Nanobody design against the Paenibacillus macerans beta-galactosidase C-terminal domain

The target is the C-terminal domain of beta-galactosidase from Paenibacillus macerans.

Target sequence: ALDAALPAGVTAQLRTDGEHDYVFVQNFSGQAARVELDGRGYTDAESGEALPGPLLELPVHGIAILKRKAQA

Starting nanobody, numbered sequentially: QVQLQESGGGVVGPGGSLRLACAFSGRTSSLDYMAWFRQTPGEERDFVAAISLRDGETSYGDFVEGRFTITRDNAKNTVNLQMNFLKPEDTADYYCAAYEYDNGRIRSTYWGQGTQVTVSS

All structures here are predicted, and every verdict on binding is computed from them rather than measured.

The first candidate, Y101->M + T109->S in CDR3, is a better predicted binder than the starting design. Y101 rests against the target's P52, whereas the slimmer methionine only grazes it. Serine keeps threonine's hydroxyl and its hydrogen bond to the target's E49. Nearby, the binder's I106 gains contact with P52, which may contribute, although neither substitution is tested alone. This candidate becomes the template, the best design so far and the basis for further substitutions.

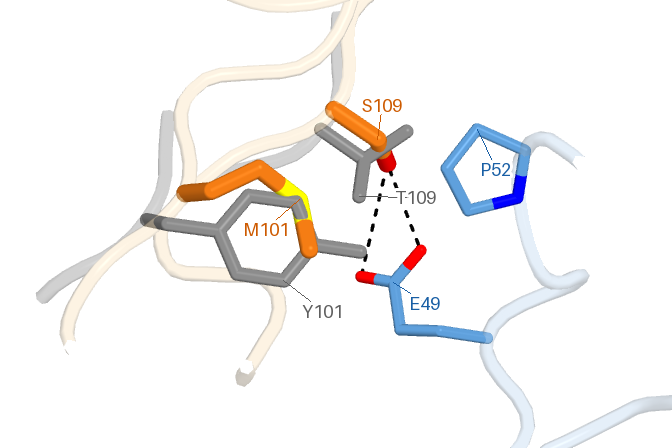
Y101->M and T109->S beside the target's E49 and P52, with old side chains in gray, new ones in orange and target residues in blue. Here and below, any dashes link polar atoms that lie close in one sampled model; only those that persist from model to model count as bonds in the text.

A35->V + I106->M gives a far poorer predicted binder, with no reliable placement on the target. In the template, A35 of CDR1 lightly brushes the target's P52, and I106 of CDR3 lies against E49 and P52. Valine adds branched bulk and methionine adds length, so either could crowd the proline. The template is unchanged.

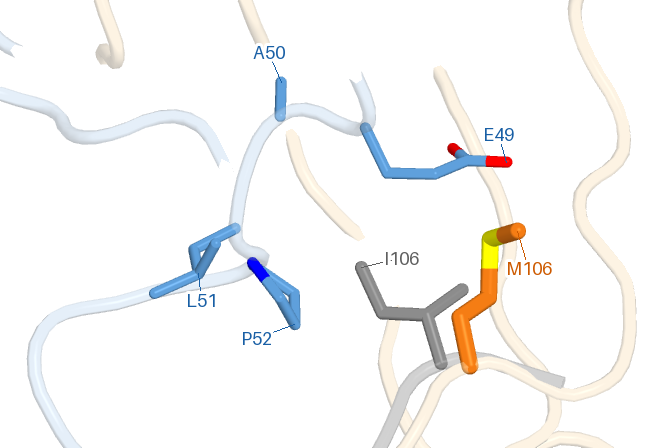
I106->M overlaid on the template's pose, with target residues E49, A50, L51 and P52.

With R105->Y + I106->Y, the candidate is a much poorer predicted binder and its docking is uncertain. The binder's R105 forms a salt bridge with the target's E46, which neutral tyrosine cannot reproduce. The other tyrosine puts a broad ring where isoleucine fits against the target's E49 and P52. Lost charge and added bulk are both plausible causes.

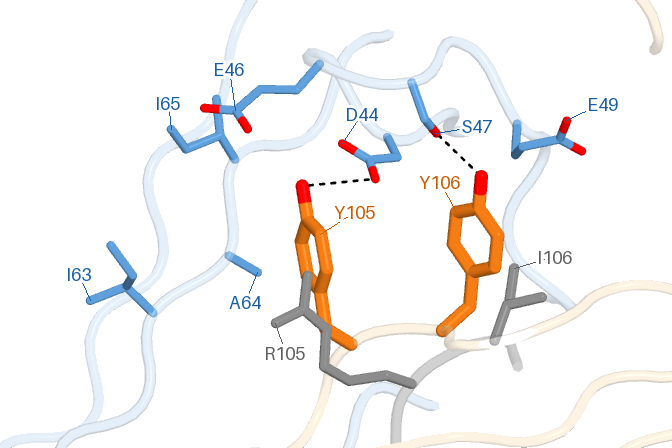
R105->Y and I106->Y with target residues D44, E46, S47, E49, I63, A64 and I65.

Y33->N + I106->L is also a far poorer predicted binder, and no dependable complex emerges. In CDR1, Y33 lies against the target's P52, a favorable ring-on-ring pairing that small, polar asparagine cannot offer. Leucine matches isoleucine in size but branches farther from the backbone, which may alter the fit against the same proline.

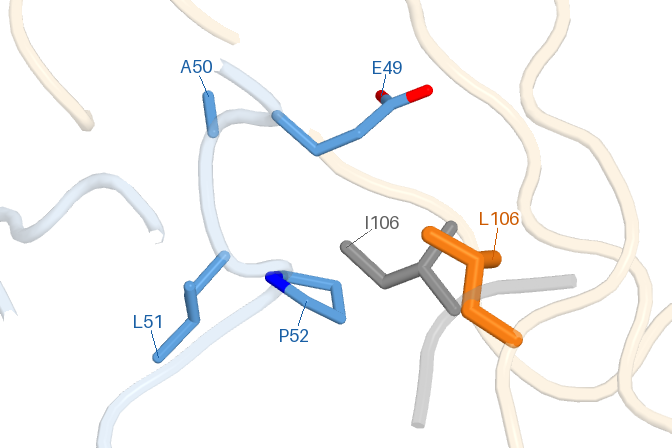
I106->L overlaid on the template's pose, near the target's E49, A50, L51 and P52.

Pairing S59->G + I106->L again yields a much poorer predicted binder without a settled pose. S59 in CDR2 touches the target's P54, and glycine removes that side chain while loosening the backbone. The recurrence of L106 casts suspicion on leucine, though each of its partner substitutions could be damaging in itself.

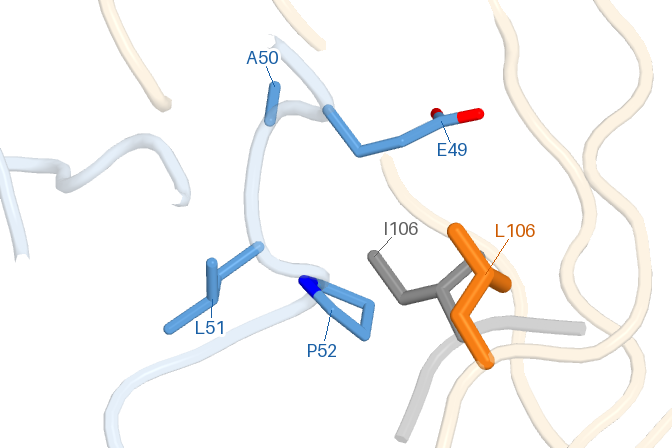
I106->L superposed on the template's pose, alongside target residues E49, A50, L51 and P52.

A35->S + S59->Q makes a better predicted binder. Where alanine only skims the target's P52, S35 sits against it and hydrogen bonds to its backbone, supplying a polar partner for very little extra volume. The longer Q59 keeps the contact with the target's P54, and the binder's M101 now settles more fully against P52. The new hydrogen bond is an appealing explanation, but the substitutions arrive together, and both enter the template.

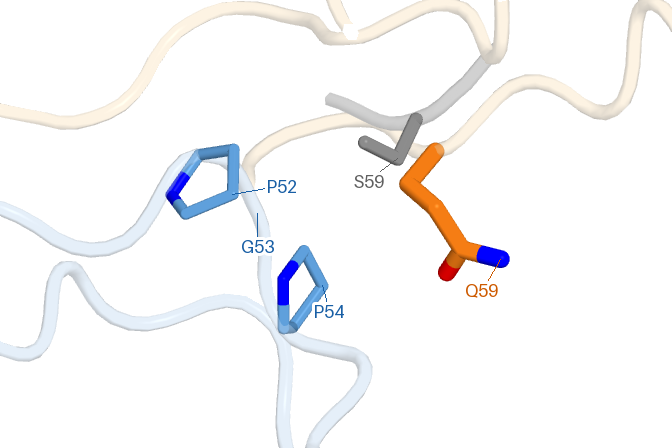
S59->Q with the target's P52, G53 and P54.

Q59->V + Y99->L produces a far poorer predicted binder that cannot be positioned with confidence. In CDR3, Y99 lies along the target's A50, L51 and P52 and hydrogen bonds to the backbone of A50. Leucine remains hydrophobic but has neither the flat ring nor the hydroxyl. Valine also replaces the flexible glutamine beside the target's P54 with a short, branched side chain.

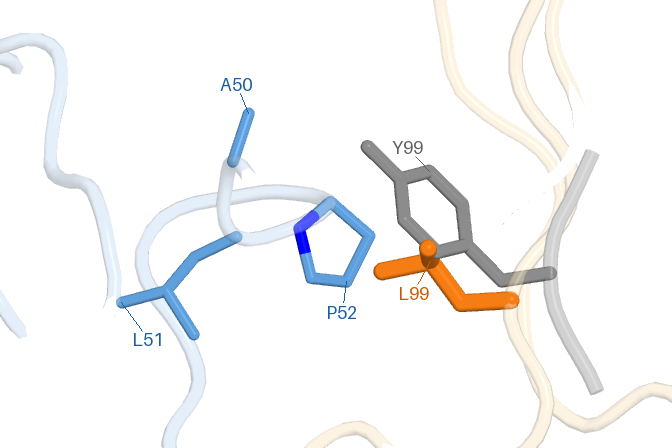
Y99->L with the target's A50, L51 and P52.

The candidate carrying Y33->F + S109->D is a much poorer predicted binder, again lacking a trustworthy pose. Phenylalanine retains the ring that meets the target's P52, so it looks like the milder change. Aspartate puts a negative charge where S109 hydrogen bonds to the target's acidic E49. Repulsion is the likelier explanation, although a role for the Y33 hydroxyl cannot be excluded.

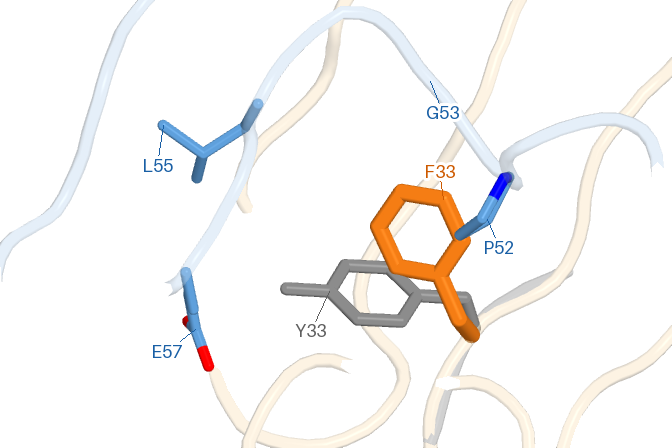
Y33->F overlaid on the template's pose, with target residues P52, G53, L55 and E57.

Y99->I + S109->N results in a far poorer predicted binder whose placement is unresolved. Isoleucine cannot reproduce tyrosine's hydrogen bond to the target's A50 backbone or its flat cover over A50 through P52. Asparagine could still donate a hydrogen bond to the target's E49, but its reach and geometry differ from serine's.

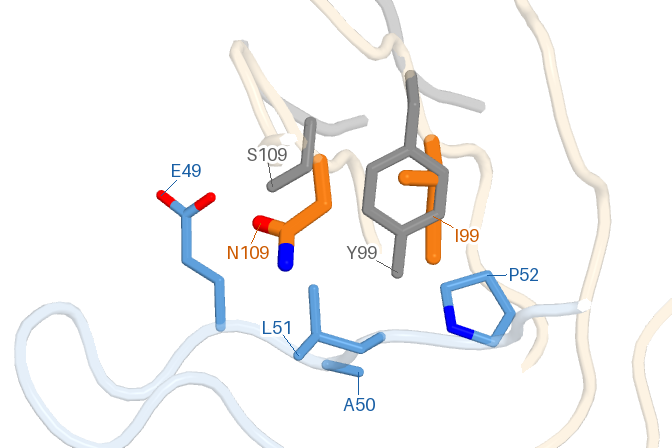
Y99->I and S109->N beside the target's E49, A50, L51 and P52.

Y33->H + Y99->E is a much poorer predicted binder, with no convincing docked arrangement. Both tyrosines contact the target's P52. Histidine offers a smaller, more polar ring, while glutamate brings a charge to a largely nonpolar patch and cannot ordinarily donate a hydrogen bond to the target's A50 backbone.

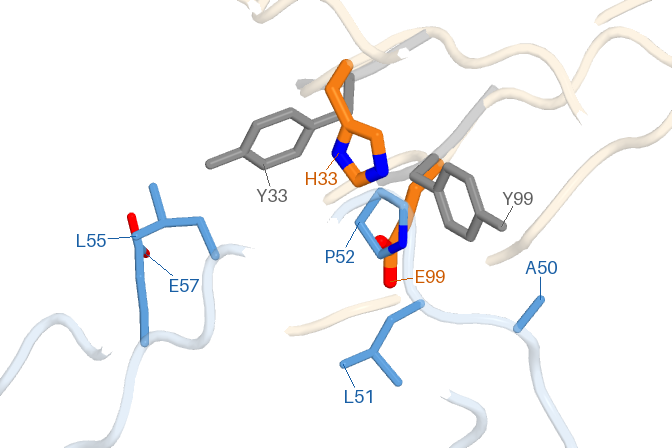
Y33->H and Y99->E overlaid on the template's pose, with the target's A50, L51, P52, L55 and E57.

For Y99->Q + I106->T, the result is a far poorer predicted binder, though this one does dock. Q99 still meets the target's P52 but loses A50 and L51. T106 stays against E49 and takes over hydrogen bonding to the A50 backbone, while leaving P52. The binder's Q59 also gains a hydrogen bond to the target's L55 backbone. These polar gains apparently do not make up for the lost nonpolar coverage.

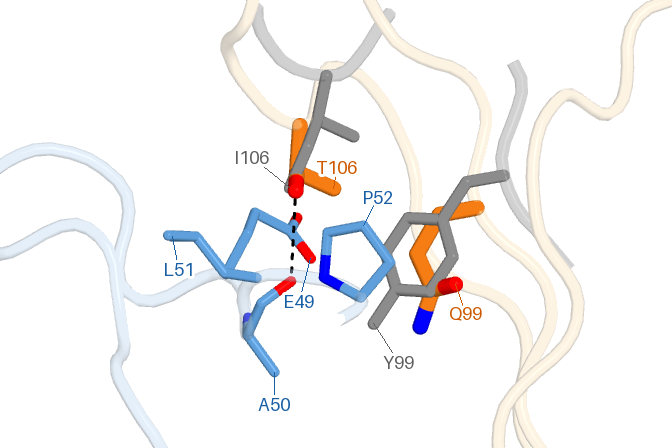
Y99->Q and I106->T with target residues E49, A50, L51 and P52.

E57->F + M101->F gives a much poorer predicted binder, and the models offer no reliable pose. The binder's E57, in CDR2, forms a salt bridge with the target's R34, which phenylalanine cannot keep. F101 puts a rigid ring where flexible methionine meets the target's P52. Since the starting design docks with tyrosine at 101, the missing salt bridge is the more natural suspect.

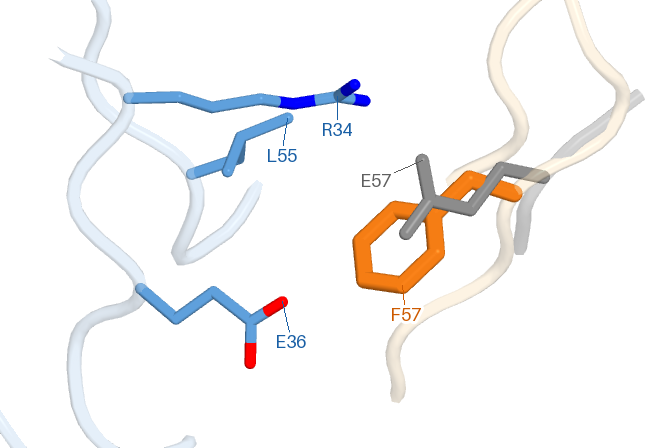
The binder's E57->F with the target's R34, E36 and L55.

G104->K + S109->R, both in CDR3, is a far poorer predicted binder. K104 makes a salt bridge with the target's E57, which glycine only brushes, and R109 turns the hydrogen bond with the target's E49 into a salt bridge. However, the binder's S35 no longer nestles against the target's P52, and its N103 loses contact with the target's P59. The long side chains may disturb the loop's seating, outweighing the charge pairing. The template stays as it is.

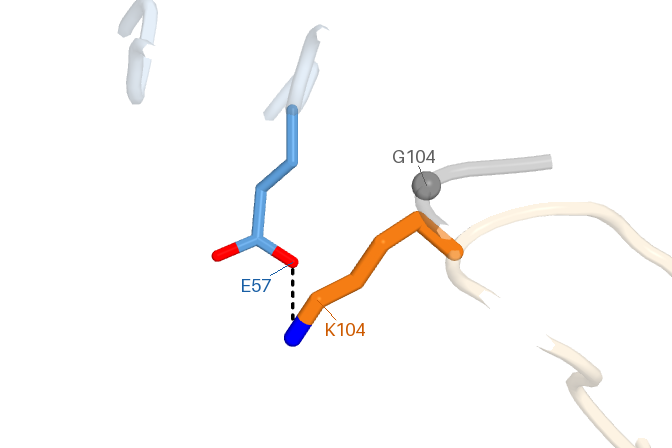
G104->K with the target's E57.

S52->R + I106->V is a better predicted binder. The binder's S52, in CDR2, has no consistent target contact, but arginine reaches the target's E57 and forms a salt bridge, despite also approaching the positive R34. Valine keeps isoleucine's branching next to the backbone and its contact with the target's E49, while giving up P52. The salt bridge may drive the gain, though valine's share is unknown. Both substitutions join the template.

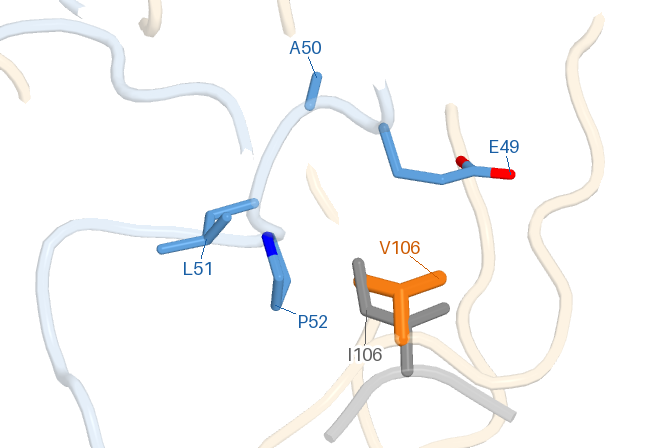
I106->V with the target's E49, A50, L51 and P52.

With E57->K + G104->K, the candidate is a much poorer predicted binder. Reversing the charge at binder position 57 removes the salt bridge to the target's R34 and leaves lysine just grazing E36 and L55. K104 again pairs with the target's E57, a contact that once more fails to bring an overall improvement.

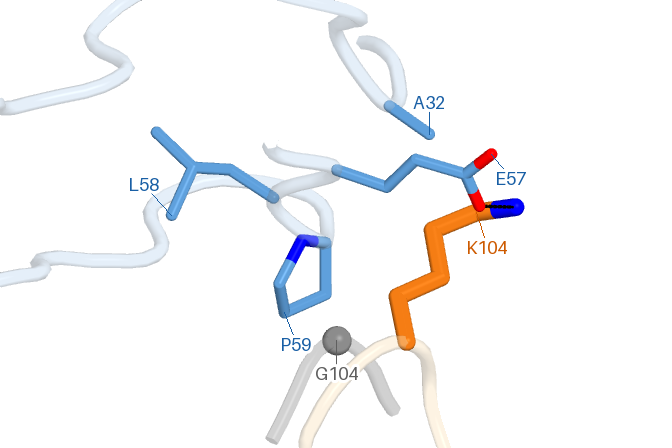
G104->K with target residues A32, E57, L58 and P59.

Q59->S + S108->R yields a poorer predicted binder, by a smaller margin. Serine still touches the target's P54, and CDR3 position 108 makes no lasting target contact as either serine or arginine. The binder's R52, however, loses its salt bridge with the target's E57. That indirect loss may explain the decline, but the contacts do not show which substitution causes it.

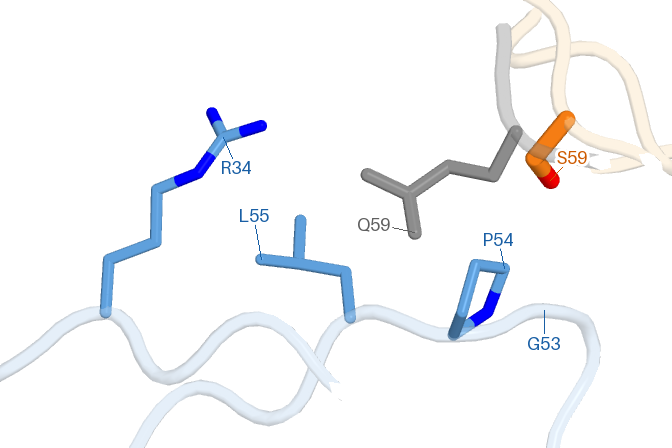
Q59->S with the target's R34, G53, P54 and L55.

Y99->S + N103->I makes a far poorer predicted binder with no dependable pose. Serine has a hydroxyl but is probably too short to stand in for tyrosine along the target's A50, L51 and P52. Isoleucine also changes the shape and polarity of the CDR3 residue that rests against the target's P59.

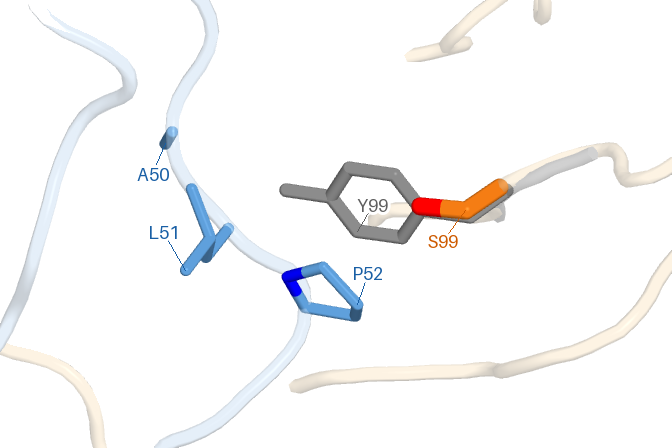
Y99->S overlaid on the template's pose, with the target's A50, L51 and P52.

E57->M + S109->N is a much poorer predicted binder. Methionine gives up the salt bridge to the target's R34 and finds no stable replacement, while N109 only skims the target's E49 instead of hydrogen bonding to it. The binder's R52 loses its salt bridge too, and its S35 and W111 lose close contact with the target's P52 and A50, respectively. This suggests a loosening across the interface.

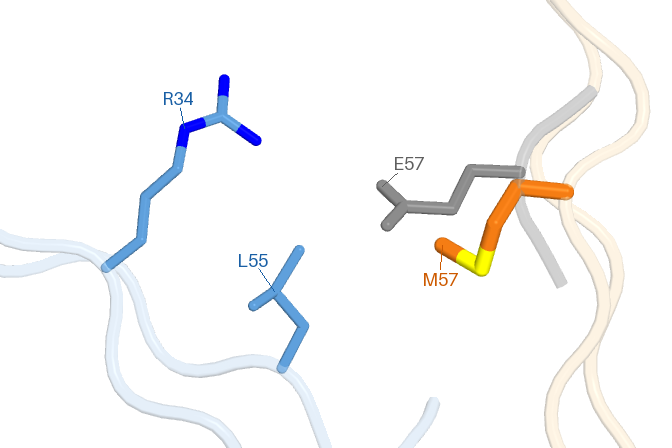
The binder's E57->M with the target's R34 and L55.

Y99->W + S109->K produces a far poorer predicted binder that cannot be docked reliably. Tryptophan is aromatic, but it is larger than tyrosine and lacks the hydroxyl suited to the target's A50 backbone. Lysine complements the charge of the target's E49 but may be too long for the space serine occupies.

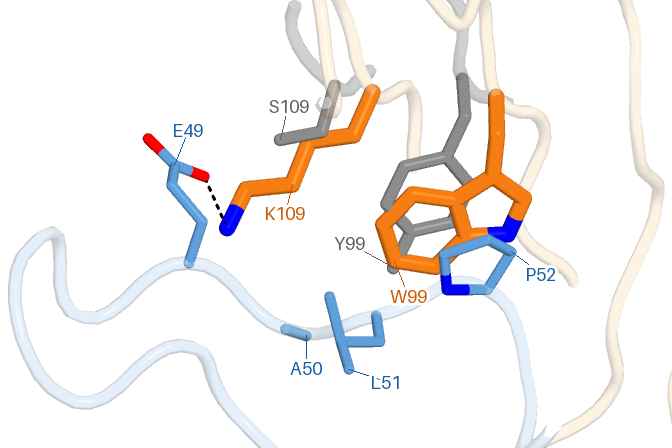
Y99->W and S109->K beside the target's E49, A50, L51 and P52.

The best design overall carries A35->S + S52->R + S59->Q + Y101->M + I106->V + T109->S. It is a far better predicted binder than the starting nanobody, and its interface is modelled with confidence.

Final sequence: QVQLQESGGGVVGPGGSLRLACAFSGRTSSLDYMSWFRQTPGEERDFVAAIRLRDGETQYGDFVEGRFTITRDNAKNTVNLQMNFLKPEDTADYYCAAYEMDNGRVRSSYWGQGTQVTVSS

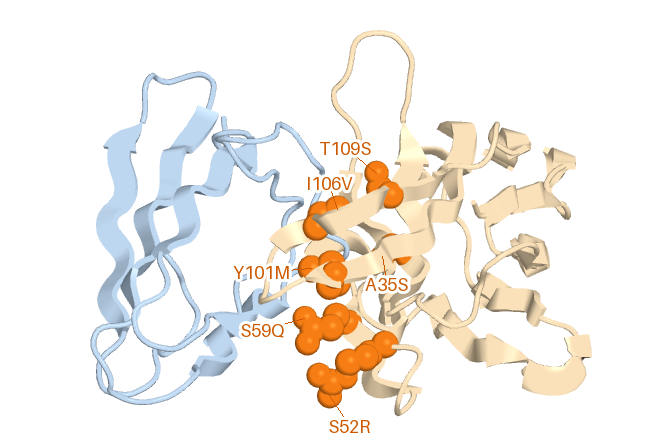
The whole final complex, with the target in pale blue, the binder in pale orange and side chains that differ from the start as orange spheres.

The predictions favor a binder that fits closely around the target's loop from E49 to P54. The binder's Y33, S35, Y99 and M101 surround the target's P52, with S35 and Y99 also hydrogen bonding to the loop's backbone. Every candidate replacing either tyrosine is a much poorer predicted binder. Beside the target's E49, the models prefer a small hydroxyl at binder position 109 and valine or isoleucine at 106. Glutamine at binder position 59 suits the target's P54. Framework residues, left unvaried, extend the interface: F37 and W111 meet the target's A50, F47 meets G53 and P54, E44 meets H20 and K69, and D62 meets G39.

Around this core, the predictions favor an acid at binder position 57 facing the target's R34, an arginine at 52 reaching the target's E57, and another at 105 pairing with the target's D44 and E46. They argue against removing those charges, adding bulk at 106, or placing long or charged side chains at 104 and 109, even where a new salt bridge forms. Because all substitutions are made in pairs, these preferences are inferences, strongest where several candidates agree.